# A nanobody against a helical surface of a transmembrane protein

The surface covered by this nanobody was largely helical, with aromatic and polar side chains lying side by side. It belonged to a target identified only as a transmembrane protein, of which the sequence here may be a single domain. All structures and effects described below were predicted by computation and assessed at the interface; none was measured.

Target sequence: MPDTSCNPLDILDFWWTAGPQSWFKRDPHFDAIIRDRFSGCMEAALSGRLDAWADTPHGALALLLLLDQFPRNVFRDDARAFAGDARAQAIAAKAVDAGFDRAFPKDGRTFFYLPFEHAEDMAQQERAVDLFRRLGDQTYYHYALVHMDVIRRFGRFPHRNAVLGRASTAAEKAYLDDGGFGA

Starting nanobody sequence: QVQLVESGGGLVQAGGSLTLSCVASGRTRRINATGWFRQAPGKEREFVAAIFRTTGITNYADSVKGRFTISRDDAKNTVYLQMNSLKPEETAVYYCAANLPGFGLDNPEWYDYWGQGTQVTVSS

Structure prediction before any mutation:
């Protein structure tokens, strides 16, 4: 069994108490809180032990946070930040197809869509752009377009190359050196 | 590393128009978004408008939608705020601000670099 403190409502309460000002910035204090409270839950999610959470809208959302968001907070500059991405993409696809995102207001819906935006895959990027366009928030739409443009240009995210042990092409290096996304 | 200089402020009659400019220098290719904020005496600094450098996507405070336009000229490293149909309550010091890669446009805490401000006075 996963950690006894590991349940969807605790994950959601934490995330929404923190709020948007915390979600998308590098903050070692915030990262430490996630590591201290939720490492066991994150490990259970990464191993597939929490996949049953995906059967409900709130469970799916919490699971997507554990797979797509929390690893990025806990594993800065580390390949493990991306370890949950494939599972998150599959869960997000099923959840969105089932309409689970529509159970939430705007800022809840975004976390169903971010796994597509994080994918090194053009079809998933196109899905993310369409979903964020329909969401109607200009900032999320801007970042969806930025992500898709990177995949259109390179087929992958060059800013991940170092931590993933991937040699950058000359074009990718020039892009990053010129202040490209993730640089 | 980024310096911002505003200009174009002044006195204008209610219903009039004014264009503010914000010239950026230094490491301008690292700017994610440029925004305008304003602060009336005794009030908190409030969001007016912002523009993302790479996409040109804009955001406006509800109070200024349809009357104000933010735009940019990348060749001059300049962001403009065209203010039409000005109201006396829009009298304030207007600040240009820039953020580096990050999220959010309407909260001053997201911005890393600030200009000195330019006074706009709208007479009735």
């Amino acid at each position: 069994m996963p950690d006894t403190s590991c349940n969807p409502l605790d994950i959601l309460d934490f995330w929404w108490t923190a709020g948007p000002q915390s979600w998308f910035k590098r903050d070692p204090h915030f990262d430490a809180i996630i590591r201290d409270r939720f490492s066991g839950c994150m490990e259970a999610a990464l191993s597939g032990r929490l996949d049953a959470w995906a059967d409900t809208p709130h469970g799916a959302l919490a699971l997507l946070l554990l797979l797509d968001q929390f690893p990025r907070n806990v594993f800065r500059d580390d390949a493990r930040a991306f370890a949950g991405d494939a599972r998150a993409q599959a869960i997000a696809a099923k959840a969105v197809d089932a309409g689970f995102d529509r159970a939430f207001p705007k800022d809840g819906r975004t976390f169903f869509y971010l796994p597509f935006e994080h994918a090194e895959d053009m079809a998933q990027q196109e899905r993310a752009v369409d979903l964020f366009r329909r969401l109607g928030d200009q900032t999320y739409y801007h970042y969806a377009l930025v992500h898709m443009d990177v995949i259109r240009r390179f087929g992958r995210f060059p800013h991940r190359n170092a931590v993933l042990g991937r040699a950058s092409t000359a074009a990718e290096k020039a892009y990053l050196d010129d202040g490209g996304f993730g640089a | 590393q980024v310096q911002l200089v505003e200009s174009g402020g002044g006195l204008v009659q209610a219903g009039g128009s004014l264009t503010l400019s914000c010239v950026a220098s230094g490491r301008t290719r690292r700017i994610n978004a440029t925004g305008w904020f304003r602060q009336a005496p005794g009030k908190e600094r409030e969001f007016v408008a912002a523009i993302f450098r790479t996409t040109g996507i804009t955001n406006y405070a509800d109070s200024v939608k349809g009357r104000f336009t933010i735009s940019r000229d990348d060749a001059k490293n300049t962001v403009y705020l065209q203010m039409n149909s000005l109201k006396p309550e829009e009298t304030a010091v207007y600040y240009c601000a820039a953020n580096l890669p990050g999220f959010g446009l309407d909260n001053p805490e997201w911005y890393d670099y600030w200009g000195q401000g330019t006074q706009v006075t709208v007479s009735s």

Residues are numbered sequentially along each chain, without an antibody numbering scheme. Of the binder's three complementarity-determining regions (CDRs), CDR2 lay against the target's helical stretch from Gln138 to Tyr143. CDR3 shared Thr139 and Tyr143 with it and extended to Tyr140, Phe24 and Lys25, while CDR1 reached Tyr143, Asp178 and Gly179. Each step was made from, and compared with, the best design so far, called the reference.

1. Gly104Leu placed a branched hydrocarbon side chain at a CDR3 position that had made no steady contact with the target. The design ranked better and became the reference. Leu104 rested against the target's Pro20 and Gln21, adding a helical patch to the covered surface. The gain probably came from burying the nonpolar ring of the proline and the methylene groups of the glutamine, which glycine had no side chain to reach.

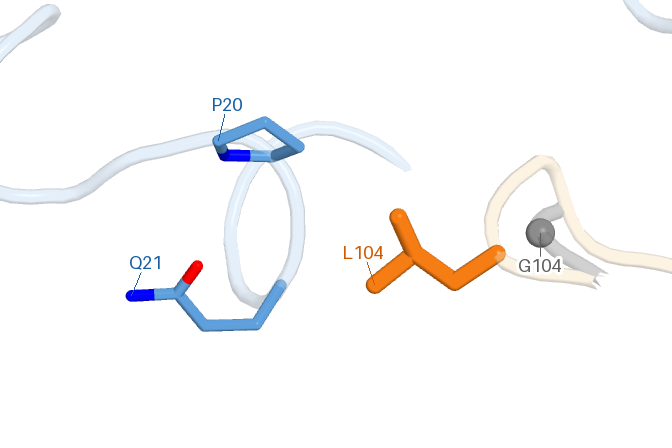
Gly104Leu beside the target's Pro20 and Gln21, with the old side chain in gray, the new one in orange and target residues in blue. Only one of the repeated predictions is pictured each time, with dashes for its possible hydrogen bonds; the text follows the consensus of the predictions, so the two can differ.

2. Thr55Ile altered a CDR2 residue that both lay against the target's His142 and formed a hydrogen bond with it. The mutation ranked far worse and was discarded. No reliable arrangement of the complex emerged, so the isoleucine's contacts could not be described. Isoleucine keeps the branching of threonine but has an ethyl group in place of the hydroxyl, which suggests that the lost hydrogen bond, the added bulk or both were responsible.

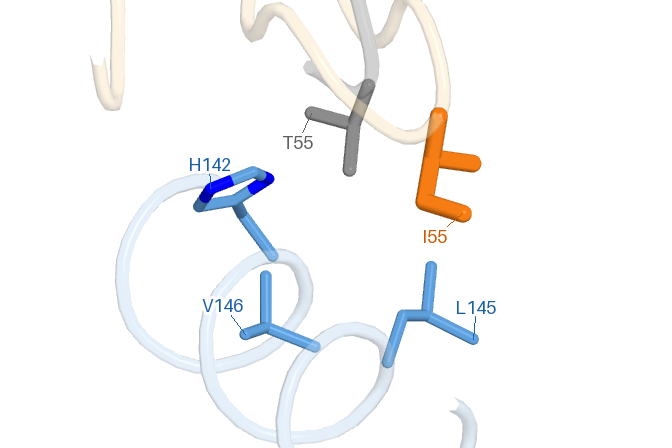
Thr55Ile with the target's His142, Leu145 and Val146.

3. Ile57Ser shortened the CDR2 side chain that had covered the target's Gln138, Tyr141 and His142. This was predicted to destabilize the complex greatly, and Ile57 was kept. The placement of the mutant on the target was too uncertain to interpret. A small, polar serine would presumably leave bare the ring surfaces that isoleucine had shielded from water.

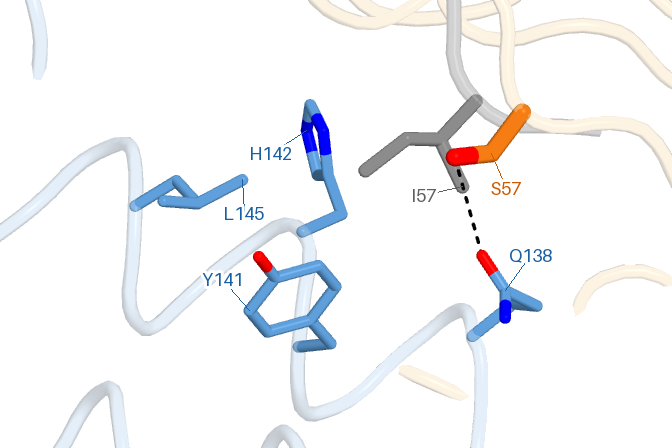
Ile57Ser with the target's Gln138, Tyr141, His142 and Leu145.

4. Thr55Ser removed just the methyl group from the binder threonine that had packed against and hydrogen-bonded to the target's His142. The change was expected to hurt, and the reference stood. Ser55 retained the hydrogen bond but lost the packing. Together with step 2, this implied that the site favored both features of threonine: a hydroxyl for the imidazole ring and a small nonpolar group to fit beside it.

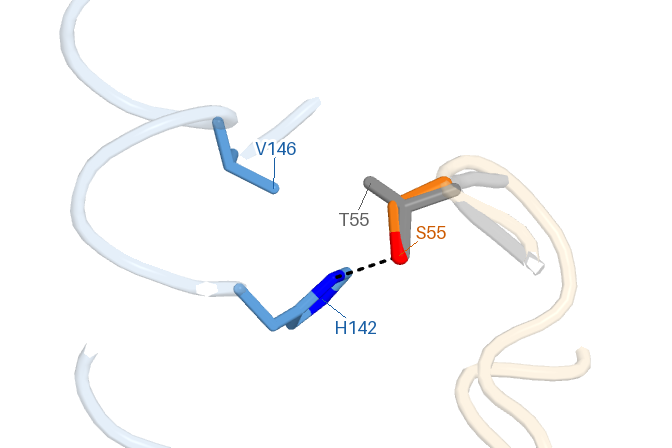
Thr55Ser with the target's His142 and Val146.

5. Pro101Gly exchanged the most constrained residue for the most flexible, at a CDR3 position with no lasting target contact. The mutant ranked better and was carried forward. Gly101 made no steady contact either, so the contacts did not explain the gain. One possibility is that a freer backbone eased the fit of its binder neighbors, Gly102, whose backbone hydrogen-bonded to the target's Tyr143, and Phe103.

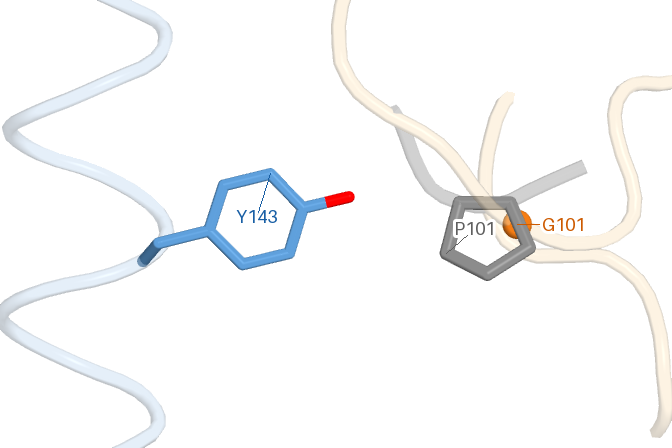
Pro101Gly near the target's Tyr143.

6. Phe103Tyr, Asn107Tyr and Trp110Glu were introduced together in CDR3. Phe103 had nestled among the target's Phe24, Thr139, Tyr140 and Tyr143, Asn107 had no persistent partner, and Trp110 had leaned on the target's Lys25. The combination was predicted to boost binding, and all three mutations entered the reference. Tyr103 kept the same neighbors as phenylalanine, Tyr107 only grazed the target's Gln21, and Glu110 made no steady contact. No mutation could be credited individually, although the design evidently could do without the contact to Lys25.

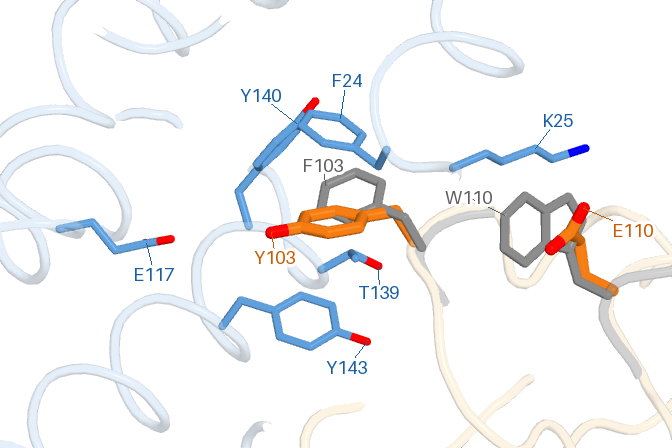
Phe103Tyr and Trp110Glu with the target's Phe24, Lys25, Glu117, Thr139, Tyr140 and Tyr143.

7. Arg29Asn took the positive charge from a CDR1 residue that had lain against the target's Asp178 and formed a salt bridge with it. The ranking was essentially unchanged, and the reference kept arginine. Asn29 hydrogen-bonded to both the side chain and the backbone of Asp178, and elsewhere the binder's Thr55 came into contact with the target's Leu145. Either these interactions made up for the salt bridge, or it had contributed little to begin with.

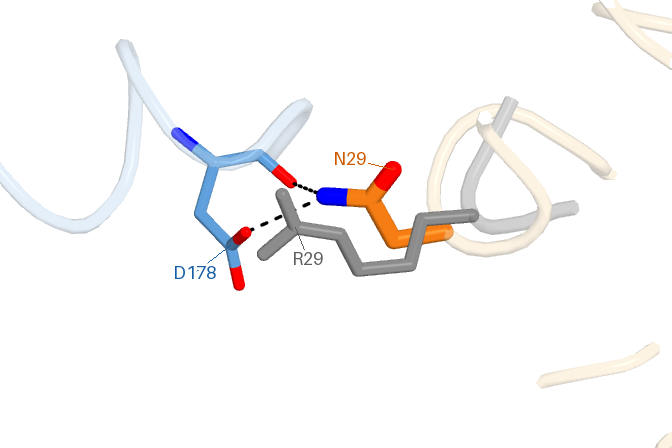
Arg29Asn with the target's Asp178.

8. Glu109Gln neutralized a CDR3 side chain that had only brushed the target's Gln21. It was expected neither to help nor to hurt appreciably, and was not adopted. Gln109 had no steady contact with the target. Since the two side chains are nearly the same shape, the result suggested that negative charge mattered little at this marginal position.

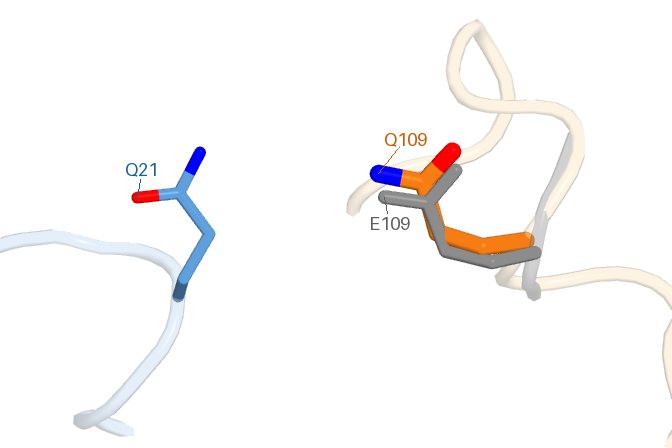
Glu109Gln with the target's Gln21.

9. Phe52Ser, Thr55Pro and Asn59Thr changed CDR2 at three points. Phe52 had packed against the target's Thr139, His142 and Tyr143, Thr55 had supplied its hydrogen bond and packing to His142, and Asn59 in the reference was hydrogen-bonded to Thr139. The triple mutant ranked far worse and was set aside. It could not be positioned on the target with confidence. The loss of an aromatic ring, the loss of a hydroxyl along with a stiffer backbone, and the shortening of a polar side chain were all plausible causes, and this step could not separate them.

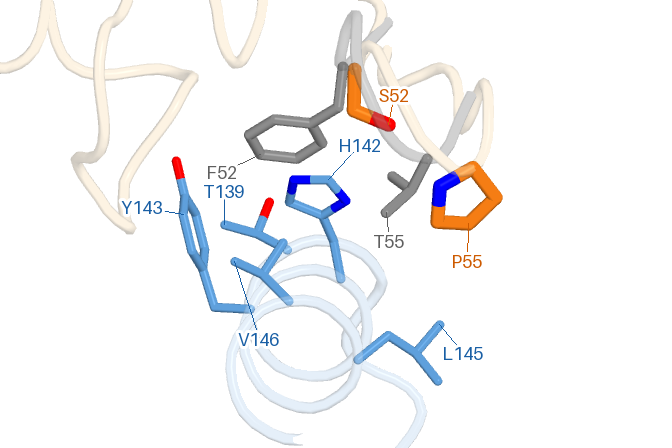
Thr55Pro and Phe52Ser with the target's Thr139, His142, Tyr143, Leu145 and Val146.

10. Ile57Gln put a longer, polar side chain where the binder's isoleucine had covered the target's Gln138, Tyr141 and His142. Binding was predicted to diminish, so isoleucine stayed. Gln57 reached the same residues, and the binder even gained a hydrogen bond from Thr58 to Gln138 and a contact between Thr55 and Leu145. Glutamine probably preserved more coverage than serine had in step 3, but its amide would be costlier to withdraw from water than a hydrocarbon. Both results pointed to a need for bulk and nonpolar character together.

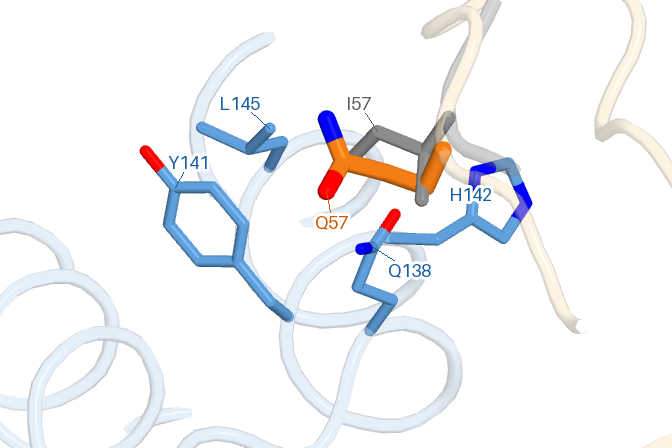
Ile57Gln with the target's Gln138, Tyr141, His142 and Leu145.

11. Arg29Gln substituted another neutral amide for the CDR1 arginine paired with the target's Asp178. The design ranked about level with the reference, which remained in place. Gln29 made only glancing contact with the target's Asp178 and Gly179, without the hydrogen bonds seen for asparagine. This favored the second reading of step 7: the salt bridge seemed to add little, as is common when water competes for both charges.

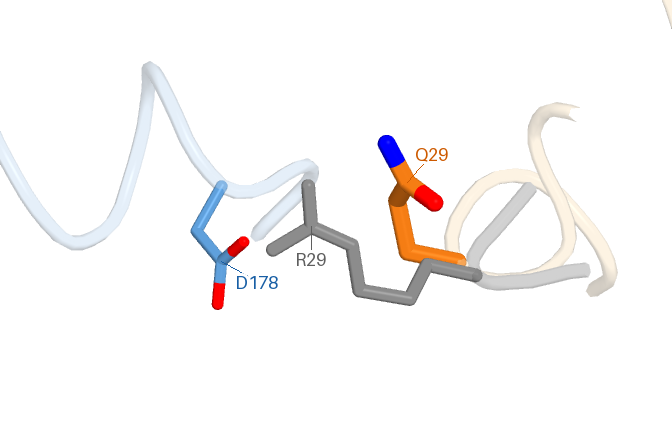
Arg29Gln with the target's Asp178.

12. Tyr103Trp enlarged the CDR3 ring that sat among the target's Phe24, Thr139, Tyr140 and Tyr143. The mutation was predicted to destabilize the complex and was dropped. Trp103 touched the same residues, but the hydrogen bond between the binder's Asn59 and Thr139 disappeared. The larger indole may have crowded a site suited to the single ring of phenylalanine or tyrosine, disturbing the neighboring CDR2 contact.

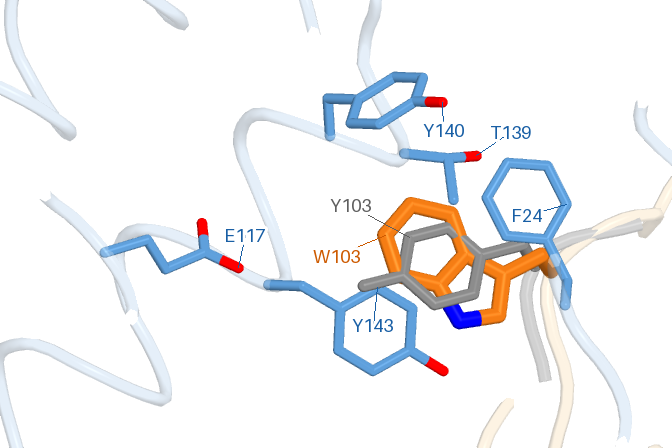
Tyr103Trp with the target's Phe24, Glu117, Thr139, Tyr140 and Tyr143.

13. Phe52His brought a smaller, polar ring to the CDR2 position that had spanned the target's Thr139, His142 and Tyr143. It ranked far worse, and phenylalanine was retained. His52 lay against His142 and formed a hydrogen bond with it, but no longer packed against Thr139 or Tyr143. The new polar interaction was apparently a poor exchange for broad nonpolar contact along the helix.

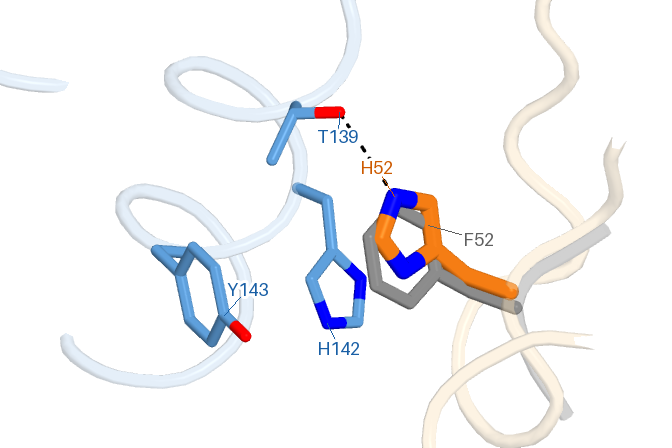
Phe52His with the target's Thr139, His142 and Tyr143.

14. Phe52Leu offered an aliphatic side chain in place of the binder ring that had bridged the target's Thr139, His142 and Tyr143. This was expected to hurt severely, and the reference was unchanged. The prediction yielded no trustworthy binding geometry. Histidine had been aromatic but polar and leucine was nonpolar but not flat, and both are smaller than phenylalanine. The site therefore appeared to need the size, flatness and hydrophobicity of a phenyl ring in combination.

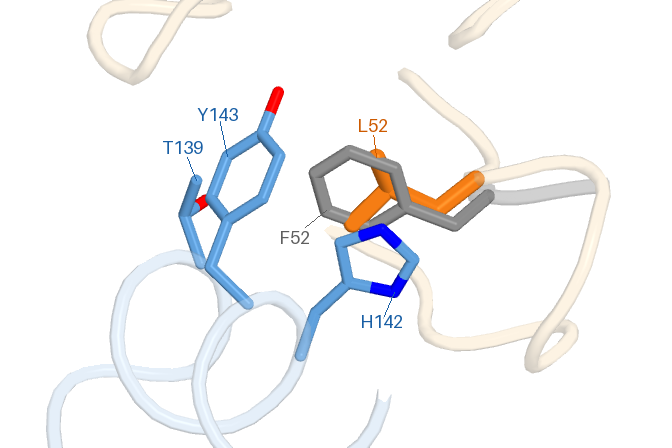
Phe52Leu with the target's Thr139, His142 and Tyr143.

15. Tyr103Arg, Leu104Gly and Glu110Trp were combined in CDR3, the latter two restoring starting residues. Tyr103 had occupied the site formed by the target's Phe24, Thr139, Tyr140 and Tyr143, Leu104 had covered Pro20 and Gln21, and Glu110 had no regular partner. The design ranked worse and was not kept. Arg103 retained the tyrosine's neighbors and added a salt bridge to the target's Glu117, Trp110 regained Lys25, and Gly104 lost touch with Pro20 and Gln21. Step 1 made the loss of leucine a likely contributor, but the effect of arginine alone remained unknown.

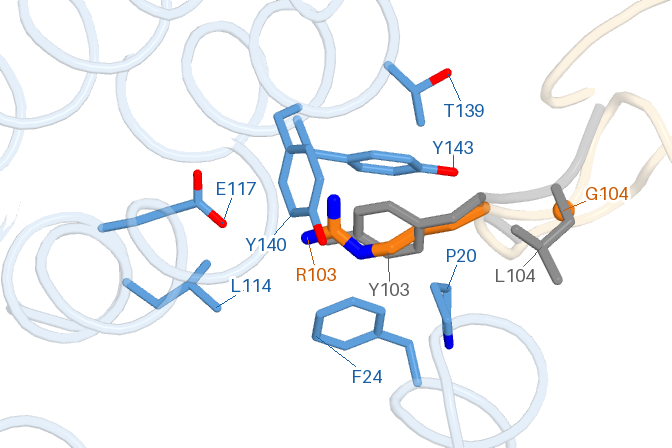
Tyr103Arg and Leu104Gly with the target's Pro20, Phe24, Glu117, Thr139, Tyr140 and Tyr143.

The best design overall was the reference established in step 6, carrying Pro101Gly, Phe103Tyr, Gly104Leu, Asn107Tyr and Trp110Glu, all in CDR3. It ranked far better than the starting nanobody, and its interface was predicted with confidence.

Final nanobody sequence: QVQLVESGGGLVQAGGSLTLSCVASGRTRRINATGWFRQAPGKEREFVAAIFRTTGITNYADSVKGRFTISRDDAKNTVYLQMNSLKPEETAVYYCAANLGGYLLDYPEEYDYWGQGTQVTVSS

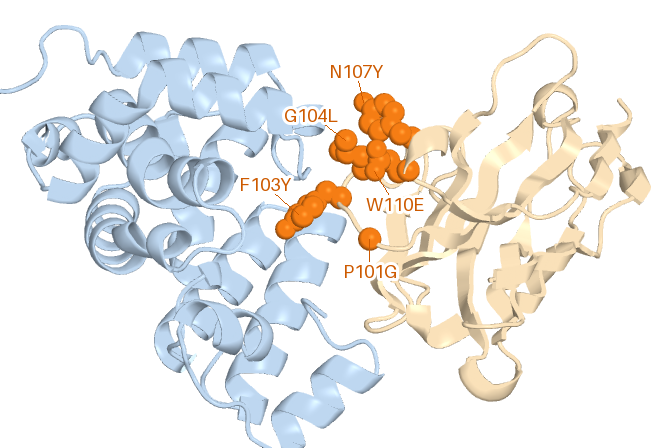
The whole final complex, with the target in pale blue, the binder in pale orange and the side chains that differ from the start as orange spheres.

The predictions favored a binder that closely covered the target's helix from Gln138 to Tyr143. In CDR2, this meant a phenyl ring at position 52 across Thr139, His142 and Tyr143, threonine's hydroxyl and methyl at 55 beside His142, and a bulky nonpolar side chain at 57 over Gln138, Tyr141 and His142. In CDR3, they favored a single aromatic ring at 103 among Phe24, Thr139, Tyr140 and Tyr143, leucine at 104 on Pro20 and Gln21, and glycine over proline at 101. Hydrogen bonds from the binder's Asn32 and Gly102 to Tyr143, Thr58 to Gln138 and Asn59 to Thr139 accompanied this packing, though their individual worth was not tested. Charge at binder positions 29 and 109 made little predicted difference. The changes to avoid were smaller or more polar side chains at 52 and 57, larger or smaller ones at 55, tryptophan at 103, and in general giving up close nonpolar packing for an extra polar contact.